# A minibinder series against a DUF1223 domain-containing protein

The surface that the binder covered on its target, a DUF1223 domain-containing protein from Rhodobacterales, centred on a short β-strand. Around it lay a cluster of aromatic and aliphatic side chains, a loop bearing a cysteine and two serines, and a stretch of small residues. All structures described here were computed models of the two proteins together, and all binding outcomes were predictions drawn from them, not measurements.

The target sequence was: MMRAQFMRRFLAAMAISTTGLIQTAQADGALVLVELYTSQGCSSCPEADEILSEIAQRDDVLALGLHVDYWDYLGWQDHLAQPEFAERQAAFNTKMDSKYRLVTPQMIFNGRDYVAGAKRQKILDYIEMLSDEPERARVVLSRDGGALKIVITPIEGQSVPSDVHVVSFEPSVEVKIEHGENAGRHMDYVNTVTDWSTVDQWDGATPMSLTYPVEESAHYAVVVQSENLGPVLAARRSD

The starting binder, of 73 residues, was: MKIDLEKLSDEELRKAIAEYIKREYGENEDVSKALAPDNTNYKLRIKKMKGYYGVNLEVDGADFYFEIPLIIN

On the target, the strand comprised Leu102, Val103 and Thr104, preceded by a loop carrying Lys99 and Tyr100. The cluster consisted of loop residues Tyr70 and Trp71 and helical residues Tyr73 and Leu74. Cys42, Ser43 and Ser44 formed the serine loop, Ala116 and Gly117 were the small residues, and Glu181 lay in another loop.

Each candidate carried one swap and was compared with the incumbent, the best design at that point, from which it was made.

## A62I

Replacing Ala62 in the binder's third strand with isoleucine made predicted binding stronger. The alanine had only grazed the target, at Ser44, Val103 to Pro105, Ala116 and Gly117. Isoleucine settled against Ala116 and Gly117, and its backbone formed a hydrogen bond with Ser44. Elsewhere, binder Asn56 gained contact with target Leu74. The larger, branched side chain probably filled space that a methyl group had left open, and A62I was carried forward.

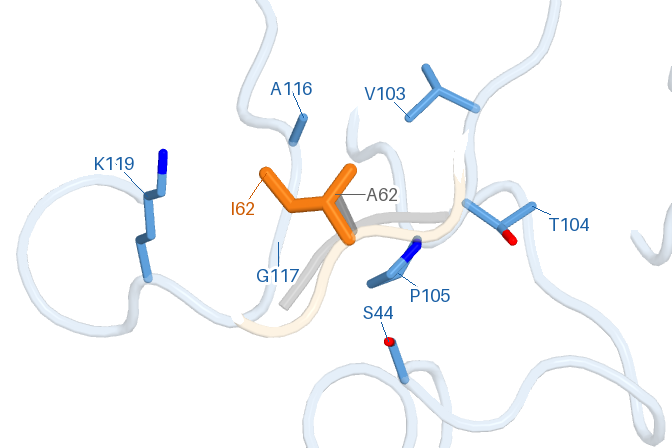
A62I is shown among target residues including Ser44, Ala116 and Gly117, with the old side chain in gray, the new one in orange and the target's residues in blue. Only one of the repeated predictions is pictured each time, with dashes for its possible hydrogen bonds; the description keeps to bonds found in a majority of the models.

## E58L

With E58L, in the second strand, predicted binding was weaker. Binder Glu58 had hydrogen-bonded to target Ser43, although it lay near the like charge of target Glu181. Leucine removed that charge but made only glancing contact with Ser43 and Ser44. Nearby hydrogen bonds were reshuffled: binder Gly61 and Asp63 gained bonds to Ser44 while Ile62 lost its own, and Asp63 lost both its Ser43 bond and its contact with target Cys42. The polar network at this loop seemed to be worth more than any relief from repulsion.

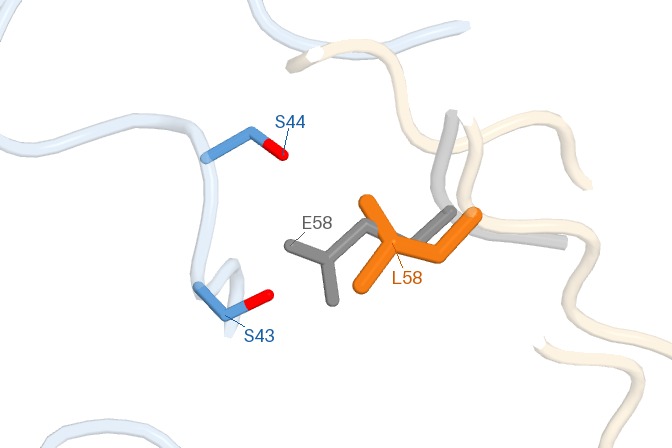
E58L is shown beside target Ser43 and Ser44.

## F64Y

The third-strand swap F64Y left predicted binding about the same. Both rings lay against target Tyr100 and Val103, and the added hydroxyl found no evident partner. Neighbouring binder Asp63 gained a hydrogen bond to the backbone of target Ser44, without apparent benefit. The incumbent kept Phe64.

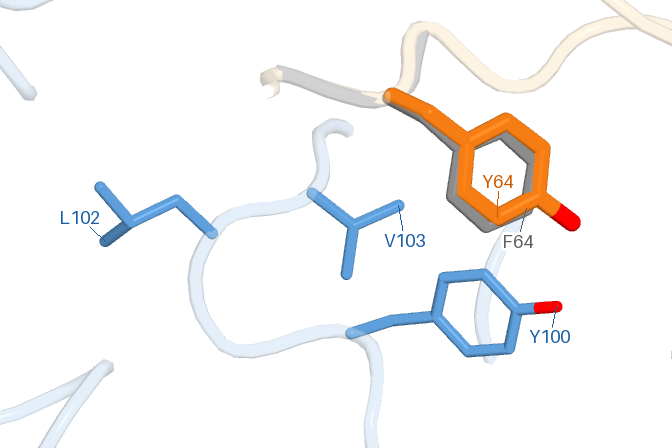
F64Y is shown with target Tyr100, Leu102 and Val103.

## G54A

Alanine in place of Gly54, in the second strand, gave stronger predicted binding. Lacking a side chain, glycine had scarcely reached target Tyr73, whereas the new methyl group rested against it. Alanine also restricts backbone flexibility, so a steadier strand may have contributed. G54A joined A62I in the incumbent.

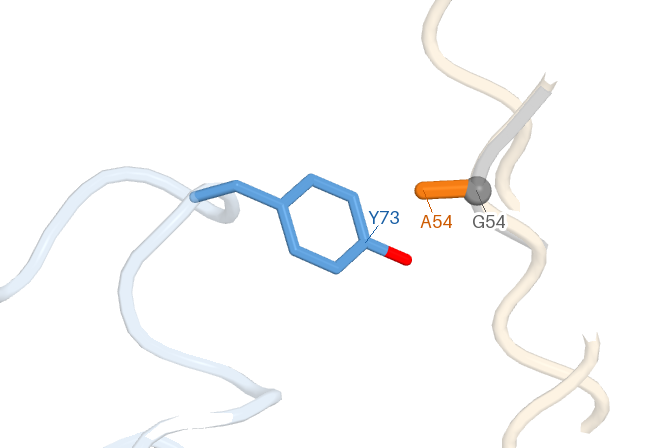
G54A is shown next to target Tyr73.

## S9D

Predicted binding was essentially unchanged by S9D. This position lay in a binder loop, and neither serine nor aspartate made any lasting contact with the target, so the added charge presumably had little to act on. The swap was not retained.

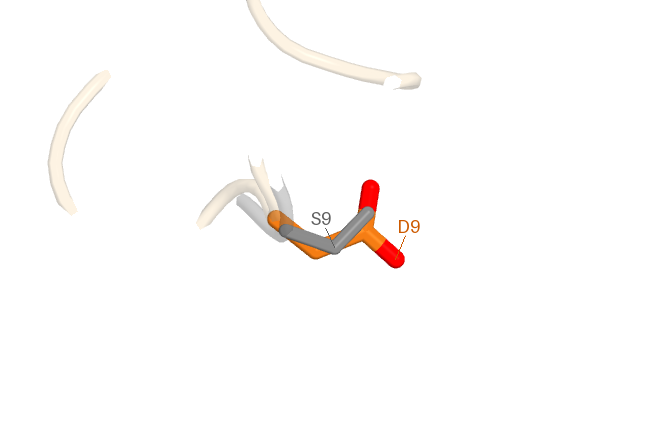
S9D is shown with no target residue near enough to be drawn.

## A54L

Enlarging binder Ala54 to leucine made no clear difference to predicted binding. Leucine still met target Tyr73, but binder Tyr65 lost its contact with that residue. One contact may have been traded for another around the same ring. Alanine stayed in the incumbent.

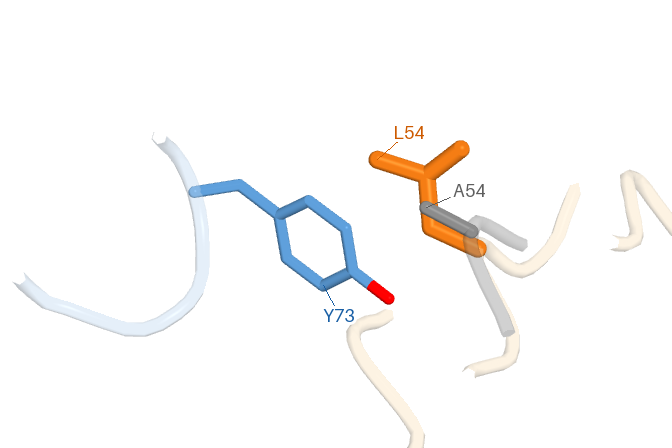
A54L is shown beside target Tyr73.

## M49F

The candidate carrying M49F, in the first strand, was predicted to bind about as strongly as the incumbent. Methionine had only brushed target Tyr73 in the incumbent, and phenylalanine pressed more fully against it. Binder Tyr65, however, again lost contact with Tyr73, suggesting that these side chains competed for limited room. Met49 was kept.

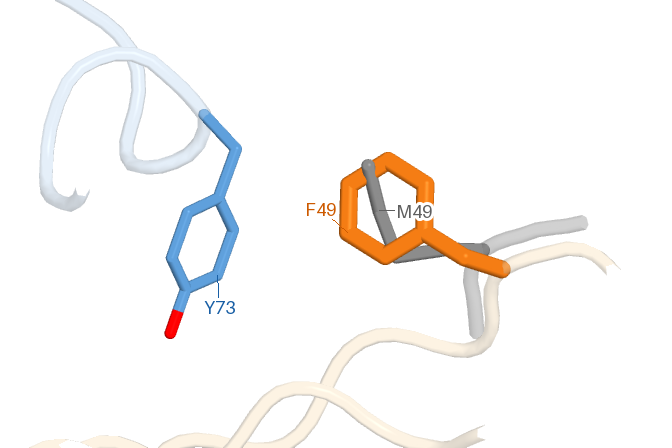
M49F is shown with target Tyr73.

## F64W

Tryptophan at binder position 64 neither strengthened nor weakened predicted binding appreciably. The indole met target Tyr100 and Val103, just as phenylalanine had, and binder Ile62 made a contact with target Gly117 that the incumbent now lacked. A single ring apparently sufficed here, and Phe64 remained.

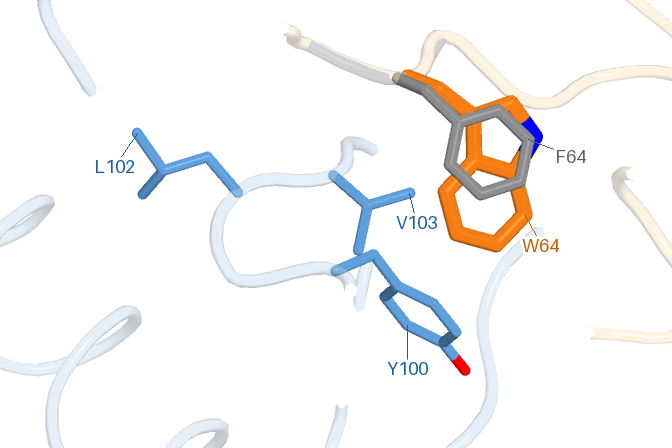
F64W is shown alongside target Tyr100, Leu102 and Val103.

## D63E

Lengthening binder Asp63 to glutamate held predicted binding roughly level. From the third strand, aspartate had touched target Cys42 and Trp71, hydrogen-bonded to Ser43 and Ser44, and paired its backbone with that of Thr104. Glutamate preserved these interactions, adding packing against Ser44 and bonds to the backbones of both serines. Meanwhile, binder Ile62 lost its backbone bond to Ser44, and binder Glu27 lost a salt bridge with target Lys99. Gains and losses may have cancelled, and the swap was not adopted.

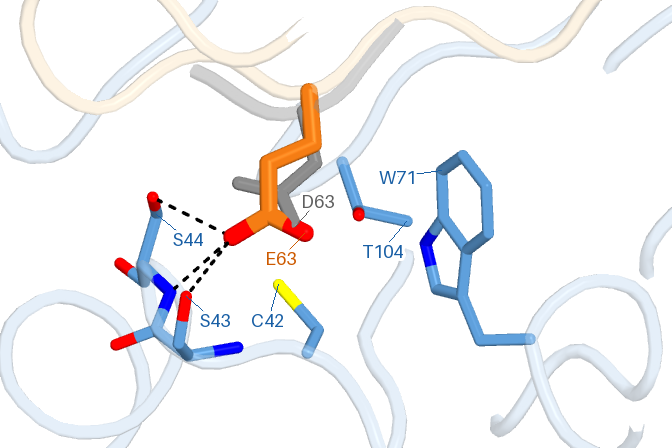
D63E is shown with target Cys42, Ser43, Ser44, Trp71 and Thr104.

## N56V

Predicted binding was far weaker after N56V, in the second strand. Asparagine had nestled against target Trp71 and Leu74, with a backbone hydrogen bond to Tyr73. The valine candidate could not be placed reliably on the target, so there were no new contacts to explain the result. Valine generally suits β-strands, but branching so close to the backbone may have fitted this spot poorly.

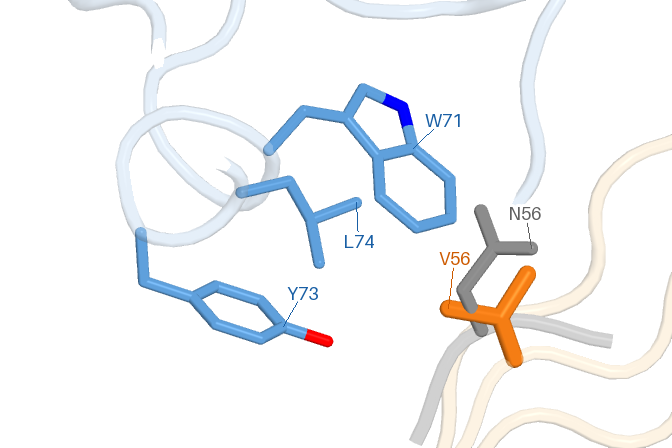
N56V is shown with target Trp71, Tyr73 and Leu74.

## I62S

Exchanging binder Ile62 for serine weakened predicted binding. Serine formed a hydrogen bond to the backbone of target Gly117, but gave up the packing against Ala116 and the backbone bond to Ser44. Binder Asn56 also lost contact with target Leu74. Together with the earlier alanine comparison, this suggested that nonpolar bulk served the position better than a small side chain, even one able to form a hydrogen bond.

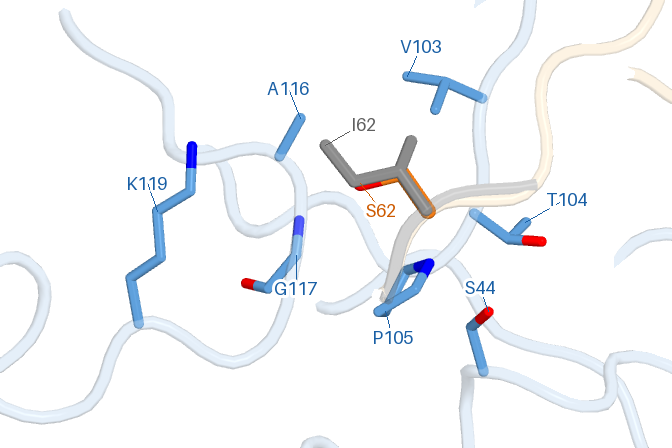
I62S is shown among target residues including Ser44, Ala116 and Gly117.

## D63F

The D63F candidate had weaker predicted binding than the incumbent. Phenylalanine kept the backbone pairing with target Thr104 and lay against Cys42, Ser43, Ser44 and Trp71, but could not replace the carboxylate's hydrogen bonds to the serines. Binder Ile62 gained contact with target Gly117, while binder Arg45 parted from target Leu74 and Glu181, and binder Asn56 from Leu74. Covering the serine hydroxyls without offering them a partner was probably costly.

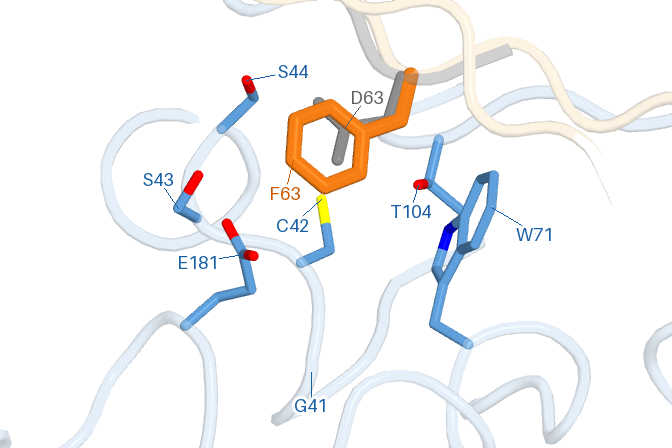
D63F is shown amid target residues including Cys42, Ser43, Ser44, Trp71 and Thr104.

## F64K

When binder Phe64 became lysine, predicted binding weakened. Lysine still lay along target Tyr100 and Val103, so the local contacts alone did not explain the difference. Elsewhere, binder Asn28 gained a hydrogen bond to Tyr100, and binder Tyr65 lost contact with target Tyr73. Since all three aromatic residues had performed alike, a flexible, charged chain was probably a poorer cover for this largely nonpolar patch.

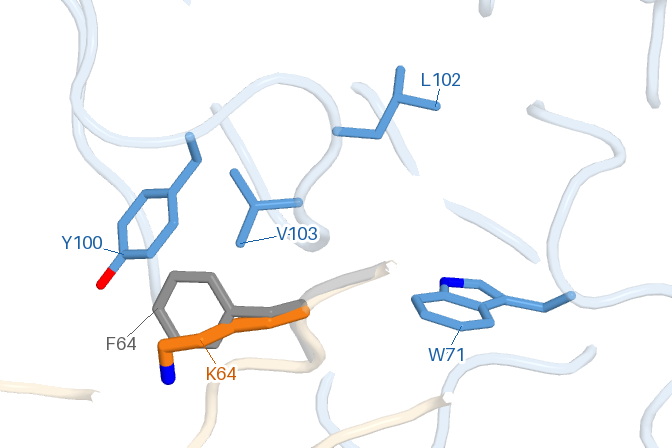
F64K is shown with target Trp71, Tyr100, Leu102 and Val103.

## V59Y

Swapping Val59 for tyrosine, in the second strand, strengthened predicted binding. Neither residue made persistent contact with the target, and the interface contacts offered no explanation. An effect on the binder's own fold was possible but unproven. V59Y was carried forward alongside A62I and G54A.

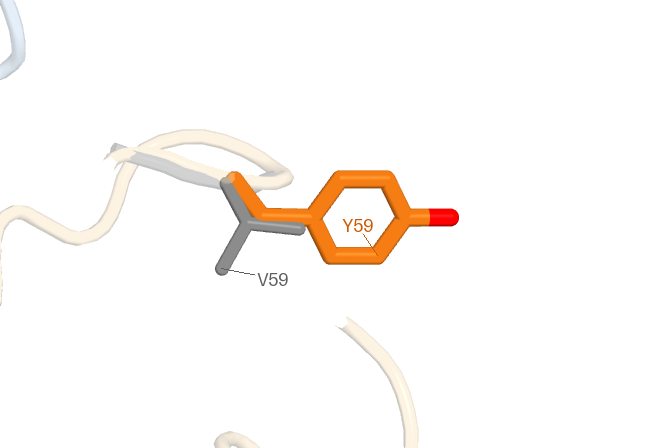
V59Y is shown without target residues, none being close enough to draw.

## Y65F

Removing the hydroxyl of binder Tyr65, in the third strand, left predicted binding much as it was. Phenylalanine reproduced the contacts with target Tyr70, Trp71, Tyr73 and Leu102, as well as the backbone pairing with Leu102. Binder Asn28 lost contact with target Lys99 at no evident cost. The ring and backbone thus appeared to do the work at this position, and the incumbent retained tyrosine.

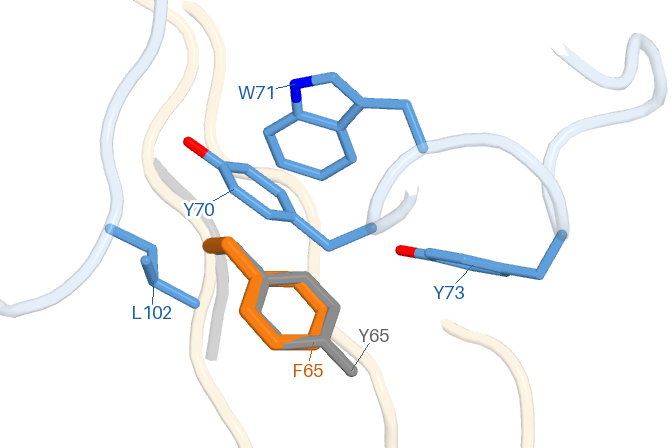
Y65F is shown with target Tyr70, Trp71, Tyr73 and Leu102.

## A54F

Phenylalanine in place of binder Ala54 led to weaker predicted binding. The ring still touched target Tyr73, but that residue lost both its hydrogen bond with the backbone of binder Asn56 and its contact with binder Tyr65. At target Lys99, binder Tyr25 took over from Asn28. With alanine favored over glycine and leucine tolerated, phenylalanine seemed to exceed the space available.

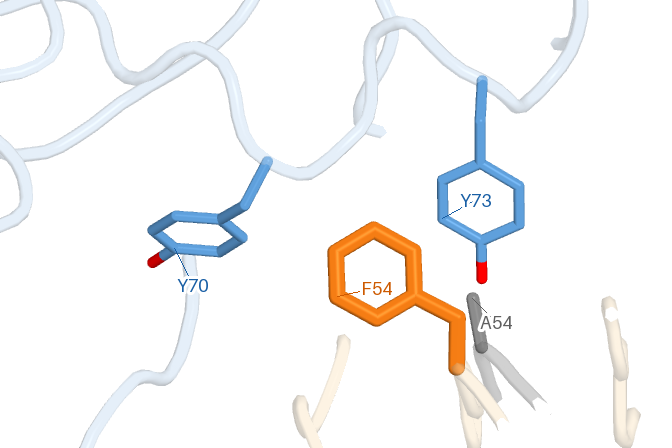
A54F is shown beside target Tyr70 and Tyr73.

## N56F

The swap N56F was predicted to weaken binding. Phenylalanine maintained contact with target Trp71 and Leu74 and reached Tyr70, but the backbone hydrogen bond to Tyr73 disappeared. Binder Met49 replaced Lys47 against Tyr73, binder Arg45 left Leu74, and binder Ile62 lost its backbone bond to target Ser44. Considered with valine, this implied that the compact, polar asparagine fitted in a way that neither hydrophobic replacement could match.

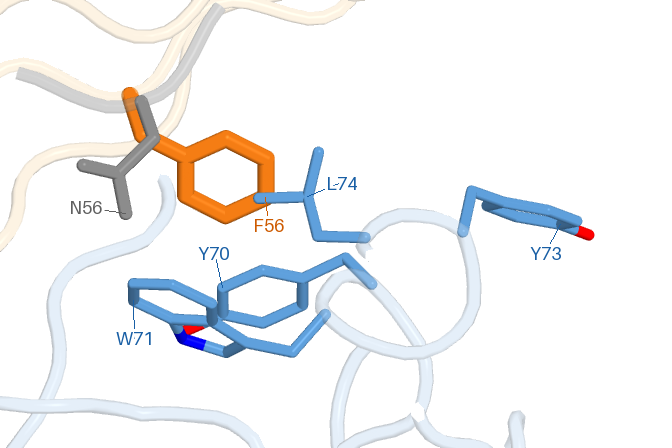
N56F is shown with target Tyr70, Trp71, Tyr73 and Leu74.

## E58P

Proline at binder position 58 produced weaker predicted binding. The glutamate's hydrogen bond to target Ser43 was lost, and proline made no sustained contact of its own. Binder Arg45 gained a backbone bond to target Tyr73 and binder Ile62 reached target Val103, while binder Tyr65 lost contact with Tyr73. Proline can distort a strand, but the missing Ser43 bond, shared with the leucine candidate, offered the simpler interpretation.

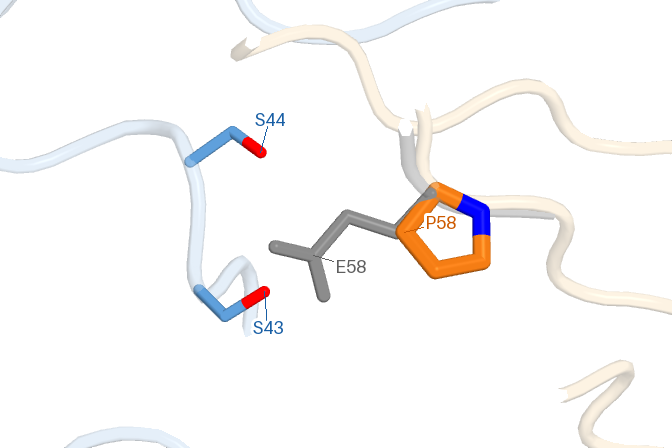
E58P is shown near target Ser43 and Ser44.

## G54A+V59Y+A62I

The best design overall carried G54A+V59Y+A62I. Its predicted binding was far stronger than that of the starting binder, and its interface was modelled with confidence.

Its sequence was: MKIDLEKLSDEELRKAIAEYIKREYGENEDVSKALAPDNTNYKLRIKKMKGYYAVNLEYDGIDFYFEIPLIIN

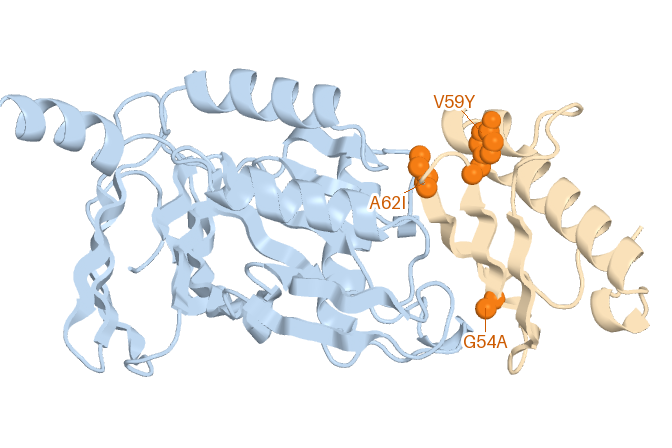
The whole G54A+V59Y+A62I complex is shown with the target in pale blue, the binder in pale orange and the swapped side chains as orange spheres.

## What the target wanted from a binder

The predictions favored an interface built on the binder's third strand, whose backbone paired with target Thr104 and Leu102 through positions 63 and 65. Position 62 did best with a substantial nonpolar side chain, isoleucine, against target Ala116. Position 63 called for a carboxylate, either aspartate or glutamate, facing target Ser43 and Ser44. Phenylalanine, tyrosine or tryptophan served at 64 against target Tyr100 and Val103, and tyrosine or phenylalanine at 65 against the aromatic cluster.

In the second strand, the predictions favored a modest side chain at 54, where alanine was enough to meet target Tyr73, asparagine at 56 against Trp71 and Leu74, and glutamate at 58 for Ser43. Tyrosine was preferred to valine at 59 for reasons that remained unclear. Binder Asn28, Lys47 and Arg45, the last forming a salt bridge with target Glu181, completed the interface but were never varied.

The swaps to avoid, according to the predictions, were those that removed hydrogen-bonding partners from the serine loop, put a small residue at 62 or lysine at 64, crowded target Tyr73 with a ring at 54, or replaced binder Asn56 with a hydrophobic residue, valine above all.